A tyrosine, set in a helix just ahead of a short loop, marks the site studied here on a DUF3562 domain-containing protein from Burkholderia. Every structure and binding outcome below came from prediction, and nothing was measured.

The target sequence was: MAAQINVEEIVESIASETRMPKETVSELYEKTLAEYRDGARILDYVALLAAKRVRDDLRQQQKRH

The starting design, an 88-residue minibinder, was: PLPPPELMSRREQFAMLSRQLRESARILPGRSRRNARRTAREARRAARSDDSDVKERALLDAVRVAGDIPSPYFHRLLGHAVADYTSQ

Folding the sequences together gives this model.
Amino acid sequence: MAAQINVEEIVESIASETRMPKETVSELYEKTLAEYRDGARILDYVALLAAKRVRDDLRQQQKRH
Amino acid sequence: PLPPPELMSRREQFAMLSRQLRESARILPGRSRRNARRTAREARRAARSDDSDVKERALLDAVRVAGDIPSPYFHRLLGHAVADYTSQ
């Protein structure tokens, strides 16, 4: 049985990995998820793609120095 | 017989997604056919590119057209490709 995607767990994982506040990650993730969800019916894949995008964007932001 | 997605490299997964999308497009009507063909081109580009934006676009668009594609193999392949891409 495919696991249901848990937004809170995703946000906490990203926040820990990037050392960003949970609130900042939550806002970005919800915005990204809403954008990616448009037109899609397989929400689990959309959630994974959105999480990857948020993680990459935050890591790139942190490497600008 | 079609190869198991778990045995493919990421490059091979994108190439096979392109093939599956082109094959499925042959039986799809109008807009769904055009979307599948466009996504097949995106997937082929992703197979040849190191650019993560190119790979992400291909996967996102494949997820968006997946509801129109009945092939169980396509859905299994897509799931593996998304999982592999997002595990980085």
């Amino acid at each position: 049985m495919a696991a249901q995607i848990n937004v809170e767990e995703i946000v906490e994982s990203i926040a820990s990995e990037t050392r960003m506040p949970k609130e900042t990650v939550s806002e970005l993730y919800e915005k990204t998820l809403a954008e990616y969800r448009d037109g899609a019916r397989i929400l689990d894949y959309v959630a994974l793609l959105a999480a990857k995008r948020v993680r990459d964007d935050l890591r790139q932001q942190q490497k600008r120095h | 017989p079609l190869p198991p997605p778990e045995l493919m490299s990421r490059r091979e997964q994108f190439a096979m997604l392109s093939r599956q999308l082109r094959e499925s497009a042959r039986i799809l009507p109008g807009r769904s056919r055009r979307n599948a063909r466009r996504t097949a081109r995106e997937a082929r580009r992703a197979a040849r590119s190191d650019d993560s934006d190119v790979k992400e676009r291909a996967l996102l668009d494949a997820v968006r057209v997946a509801g129109d594609i009945p092939s169980p193999y396509f859905h299994r392949l897509l799931g593996h490709a998304v999982a592999d891409y997002t595990s980085q």

The binder's third and fourth helices lay against target Tyr36, Tyr45, Leu48 and Leu49, with charged residues around them. Each trial made swaps in the baseline, the best binder so far.

The first trial was L60V/V63P. Binder Leu60 had packed on target Tyr36 and Leu49, and binder Val63 on target Tyr45. The predicted verdict was reduced binding. No reliable complex emerged. Valine has less reach than leucine and proline disrupts helices, so either swap could have been responsible.

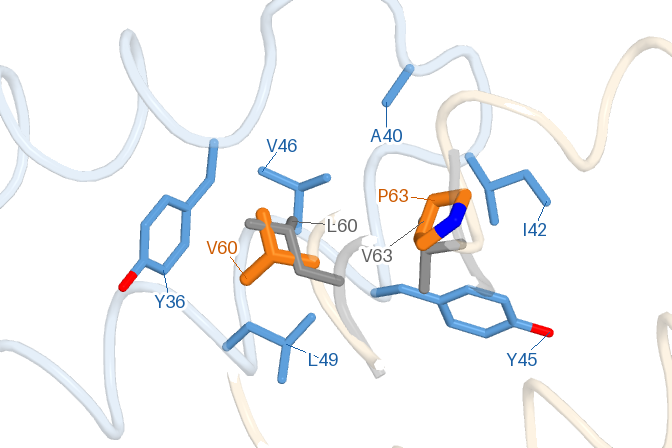
L60V/V63P near target Tyr36, Tyr45 and Leu49, with old side chains in gray, new ones in orange and target residues in blue. Each close-up shows one of several predicted models, with close polar atoms joined by dashes; a bond that most other predictions lack is treated as absent in the text.

In R64Y/Y85W, binder Arg64 had hydrogen-bonded to the backbone of target Asp38, while binder Tyr85 had rested on target Leu49 and Lys52. The pair weakened predicted affinity and left the binder's placement uncertain. Tyrosine may have suited the loop backbone poorly, or tryptophan may have been too bulky.

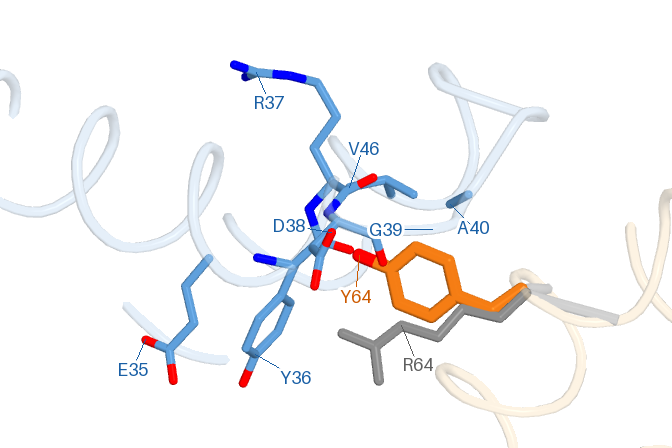
R64Y, overlaid on the earlier design's pose, near target Asp38, Gly39 and Ala40.

L59H/V63F replaced binder Leu59, which lay on target Leu49, and Val63, which lay on target Tyr45. This variant was expected to bind less tightly than the baseline. With no dependable pose, one could only infer that a polar histidine or a large ring fitted this nonpolar patch badly.

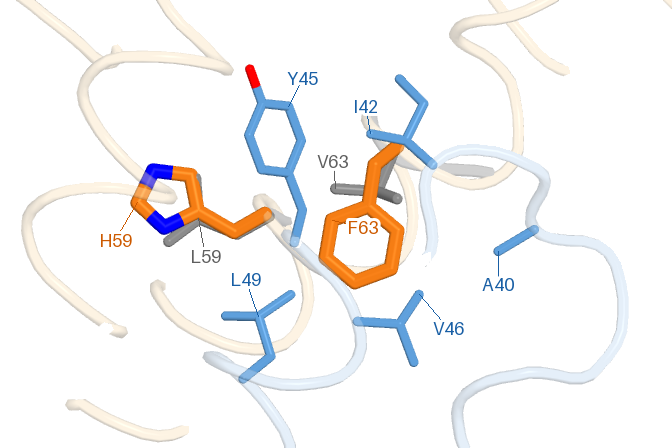
L59H/V63F, overlaid on the earlier design's pose, near target Tyr45 and Leu49.

V63F was then tried alone, again replacing the valine against target Tyr45. It shifted predicted binding unfavorably, and the docking remained unresolved. Phenylalanine was thus enough to do harm, perhaps because the space suited only a compact side chain.

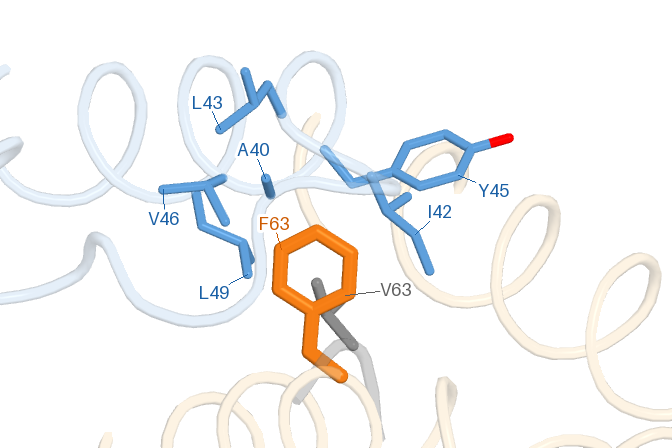
V63F beside target Ile42, Tyr45 and Leu49.

E56R/V63I changed that valine along with binder Glu56, which had hydrogen-bonded to target Tyr36 and formed a salt bridge with target Arg53. The computed verdict was weaker binding, without a trustworthy pose. Arginine facing arginine may have caused repulsion, although the larger isoleucine could also have contributed.

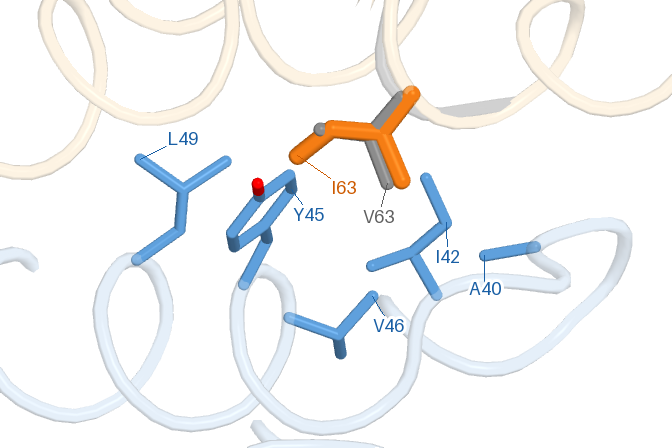
V63I beside target Ile42, Tyr45 and Val46.

E56L/R64T altered the binder's polar links to target Tyr36 and Arg53 and to the Asp38 backbone. Predicted affinity fell, and no convincing complex formed. Leucine's side chain cannot hydrogen-bond and threonine may have been too short to reach the loop, but their effects were not separated.

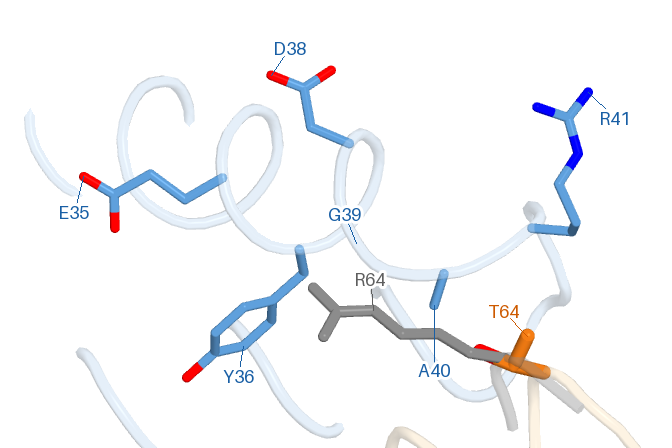
R64T near target Asp38, Gly39 and Ala40.

D53L/E56N replaced binder Asp53 and Glu56, both salt-bridged to target Arg53. The variant was predicted to bind far more tightly and became the baseline. Binder Leu53 packed on target Arg53, while binder Asn56 kept the hydrogen bond to target Tyr36 and added one to the Leu49 backbone. Binder Ser52 also bonded to target Asp56, though binder Leu60 lost target Leu49 and binder Gly67 lost target Arg41. Packing and neutral hydrogen bonds apparently served better than the salt bridges, with the credit belonging to the pair.

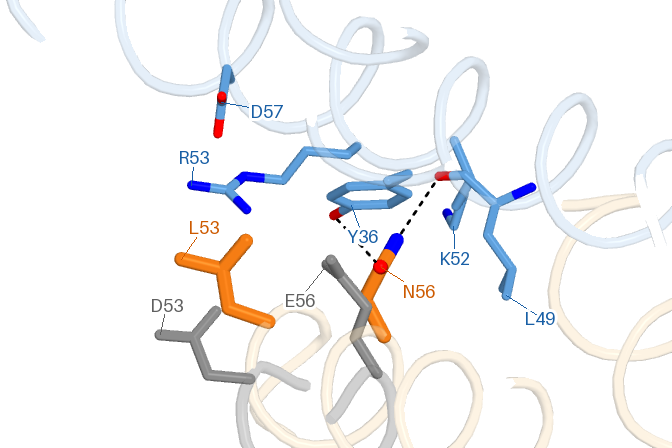
D53L/E56N among target Tyr36, Leu49 and Arg53.

G79A added a methyl group to binder Gly79, which only grazed target Tyr45. In the new baseline, it shifted predicted binding sharply for the worse. Alanine still hardly reached the ring, and binder Val82 lost contact with target Leu49. The fourth helix may have been nudged, but the contacts did not explain so large a loss.

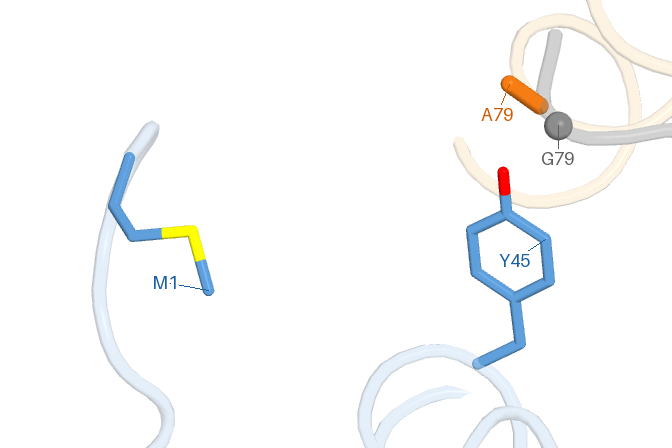
G79A with target Tyr45 and Met1.

N56D changed the binder asparagine that bonded to target Tyr36 and the Leu49 backbone. The predicted verdict was greatly reduced binding. Aspartate kept the Tyr36 bond and gained a salt bridge with target Arg53, but lost the backbone bond, while binder Ser52 switched from target Asp56 to Arg53. Asparagine's amide can donate a hydrogen bond to a backbone carbonyl and a carboxylate cannot, which probably mattered more than the charge pairing.

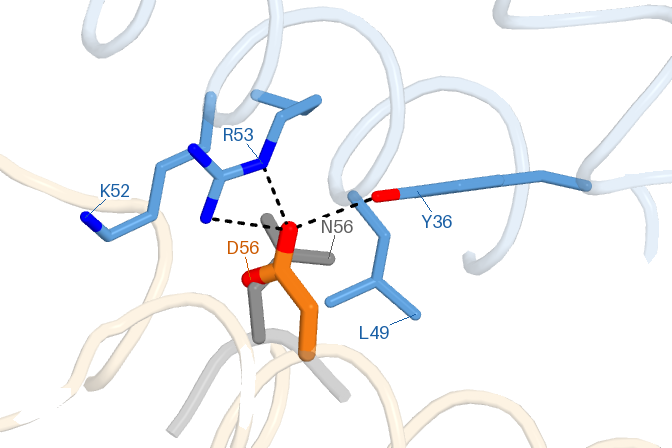
N56D among target Tyr36, Leu49 and Arg53.

In A66L/A83G, binder Ala66 had brushed target Ile42, and binder Ala83 had no consistent partner. The swaps greatly weakened predicted affinity and yielded no reliable pose. Leucine might have crowded the interface, or glycine might have loosened the fourth helix.

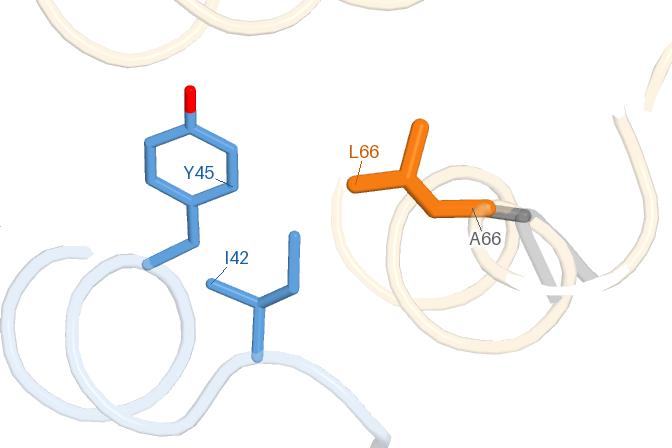
A66L near target Ile42 and Tyr45.

R64Q/T86P replaced binder Arg64, now bonded to the backbone of target Glu35 and Asp38, and binder Thr86, which packed on target Leu48, Leu49 and Lys52. The variant was expected to bind far less tightly, and its position was unsettled. Proline likely distorted the helix, though losing the positive charge at 64 may also have hurt.

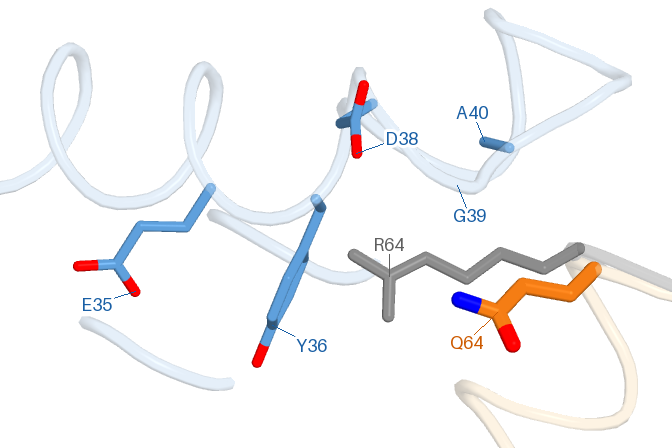
R64Q near target Glu35, Asp38 and Ala40.

S52Y/Q88E changed binder Ser52, hydrogen-bonded to target Asp56, and the terminal Gln88, which skimmed target Arg55 and Arg59. The pair shifted predicted binding favorably and was carried forward. Binder Tyr52 spread over target Asp56, Asp57 and Gln60 and hydrogen-bonded to Asp57. Binder Glu88 stayed peripheral, and binder Val82 lost target Leu49. The ring's broader contact was a plausible cause, but glutamate near target Lys52 and Arg55 could have helped too.

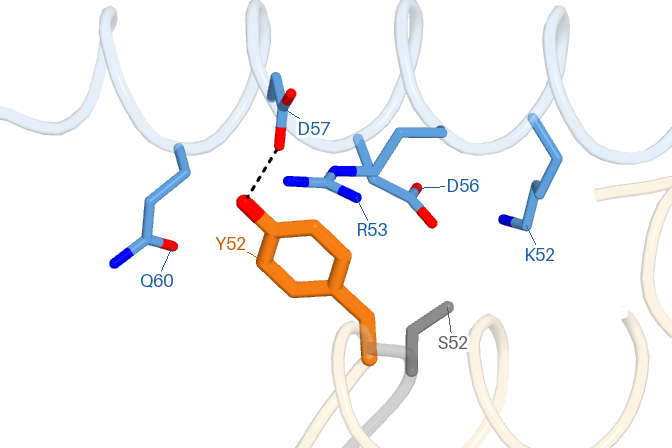
S52Y beside target Asp56, Asp57 and Gln60.

R64K exchanged the binder arginine that bonded to the backbone of target Glu35 and Asp38 and packed on Ala40. The computed verdict was improved binding, and this became the baseline. Lysine bonded to the backbone of target Tyr36 and Asp38 and kept Ala40. Binder Leu60 regained target Leu49, while binder Leu78 eased away from target Tyr45. A compact positive group on a long chain probably fitted the carbonyls at the helix's end better.

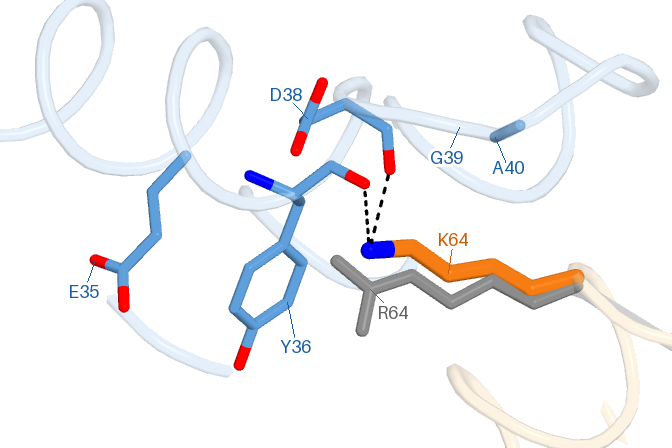
R64K near target Tyr36, Asp38 and Ala40.

V63I/G79A enlarged binder Val63, now packed on target Ile42 and Tyr45, and Gly79, at the edge of Tyr45. Predicted affinity dropped steeply. Both positions kept their partners and some packing was gained elsewhere, but binder Asn56 lost its bond to the target Leu49 backbone, binder Tyr52 lost target Gln60, and binder Val82 lost target Leu48. Added bulk may have reseated the helices. G79A had already been costly alone, so isoleucine's share was unclear.

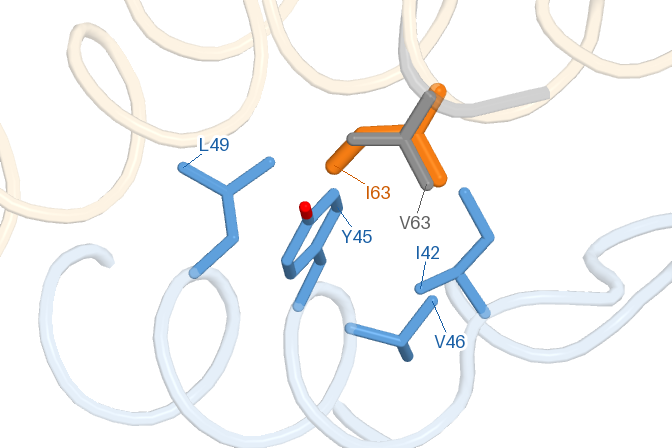
V63I beside target Ile42, Tyr45 and Leu49.

L53P/L78E replaced binder Leu53, on target Arg53, and binder Leu78, in slight contact with target Tyr45. The variant was predicted to bind far less tightly than the baseline. No credible pose was found, consistent with either proline disturbing the helix or a charge entering nonpolar surroundings.

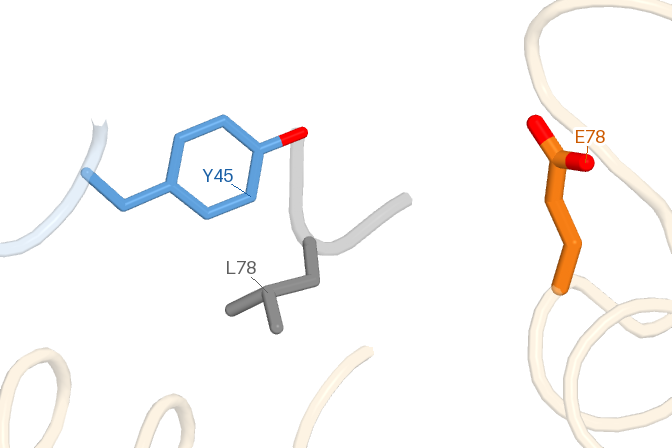
L78E, overlaid on the earlier design's pose, near target Tyr45.

G79F put a ring where the binder's glycine had scarcely met target Tyr45. It shifted predicted binding unfavorably. Binder Phe79 and Leu78 both packed on that tyrosine, but binder Val82 lost target Leu48. As with alanine, a side chain here may have displaced the fourth helix, with the new packing perhaps repaying part of the cost.

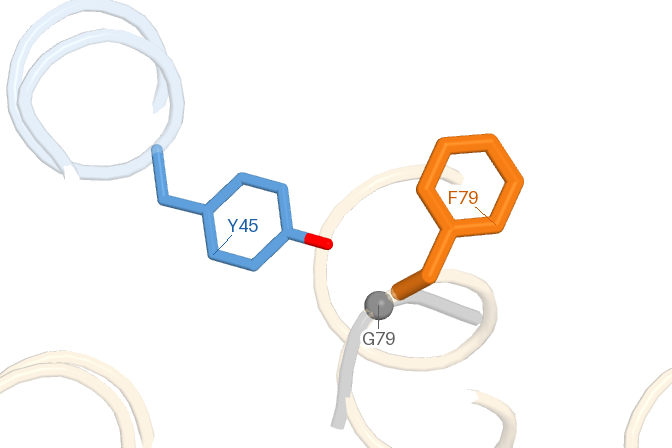
G79F beside target Tyr45.

L60Y/E88L changed binder Leu60, packed on target Tyr36 and Leu49, and binder Glu88, loosely near target Lys52 and Arg59. The predicted verdict was much weaker binding, with no dependable complex. Tyrosine may have overfilled the leucine's space, though the lost terminal charge could not be excluded.

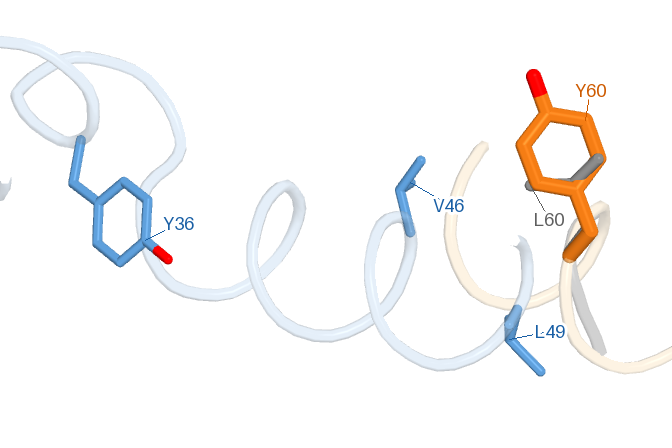
L60Y among target Tyr36, Val46 and Leu49.

The best design carried S52Y/D53L/E56N/R64K/Q88E. It had a confidently modelled interface and was predicted to bind far better than the start.

Its sequence was: PLPPPELMSRREQFAMLSRQLRESARILPGRSRRNARRTAREARRAARSDDYLVKNRALLDAVKVAGDIPSPYFHRLLGHAVADYTSE

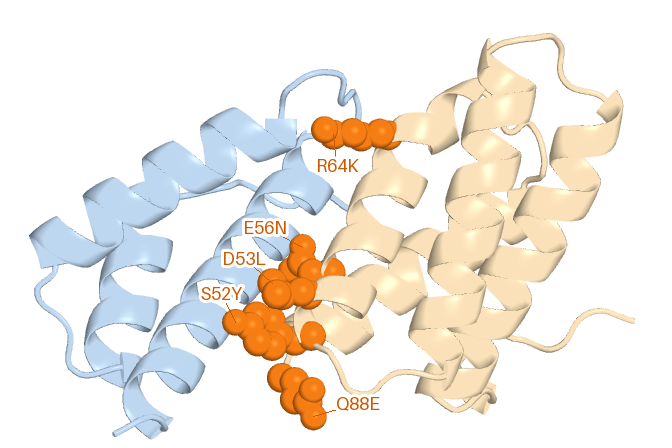
The final complex, with the target pale blue, the binder pale orange and the side chains that differ from the start as orange spheres.

The predictions favored a closely fitted nonpolar center, with binder Leu59, Leu60 and Val63 covering target Tyr36, Ile42, Tyr45 and Leu49, and binder Val82, Tyr85 and Thr86 covering target Tyr45, Leu48, Leu49 and Lys52. Around it, they favored a neutral amide at binder position 56 for target Tyr36 and the Leu49 backbone, and lysine at 64 for the backbone of target Tyr36 and Asp38. Binder Leu53 on target Arg53 and binder Tyr52 near target Asp57 completed the interface, although each arrived with a second swap.

The clearest things to avoid, by these predictions, were aspartate at binder position 56, phenylalanine at 63, and alanine or phenylalanine in place of Gly79. Prolines in the contacting helices also fared poorly, though always in pairs of swaps. Overall, the modelled site rewarded snug packing and hydrogen bonds to its backbone more than salt bridges or extra bulk at its center.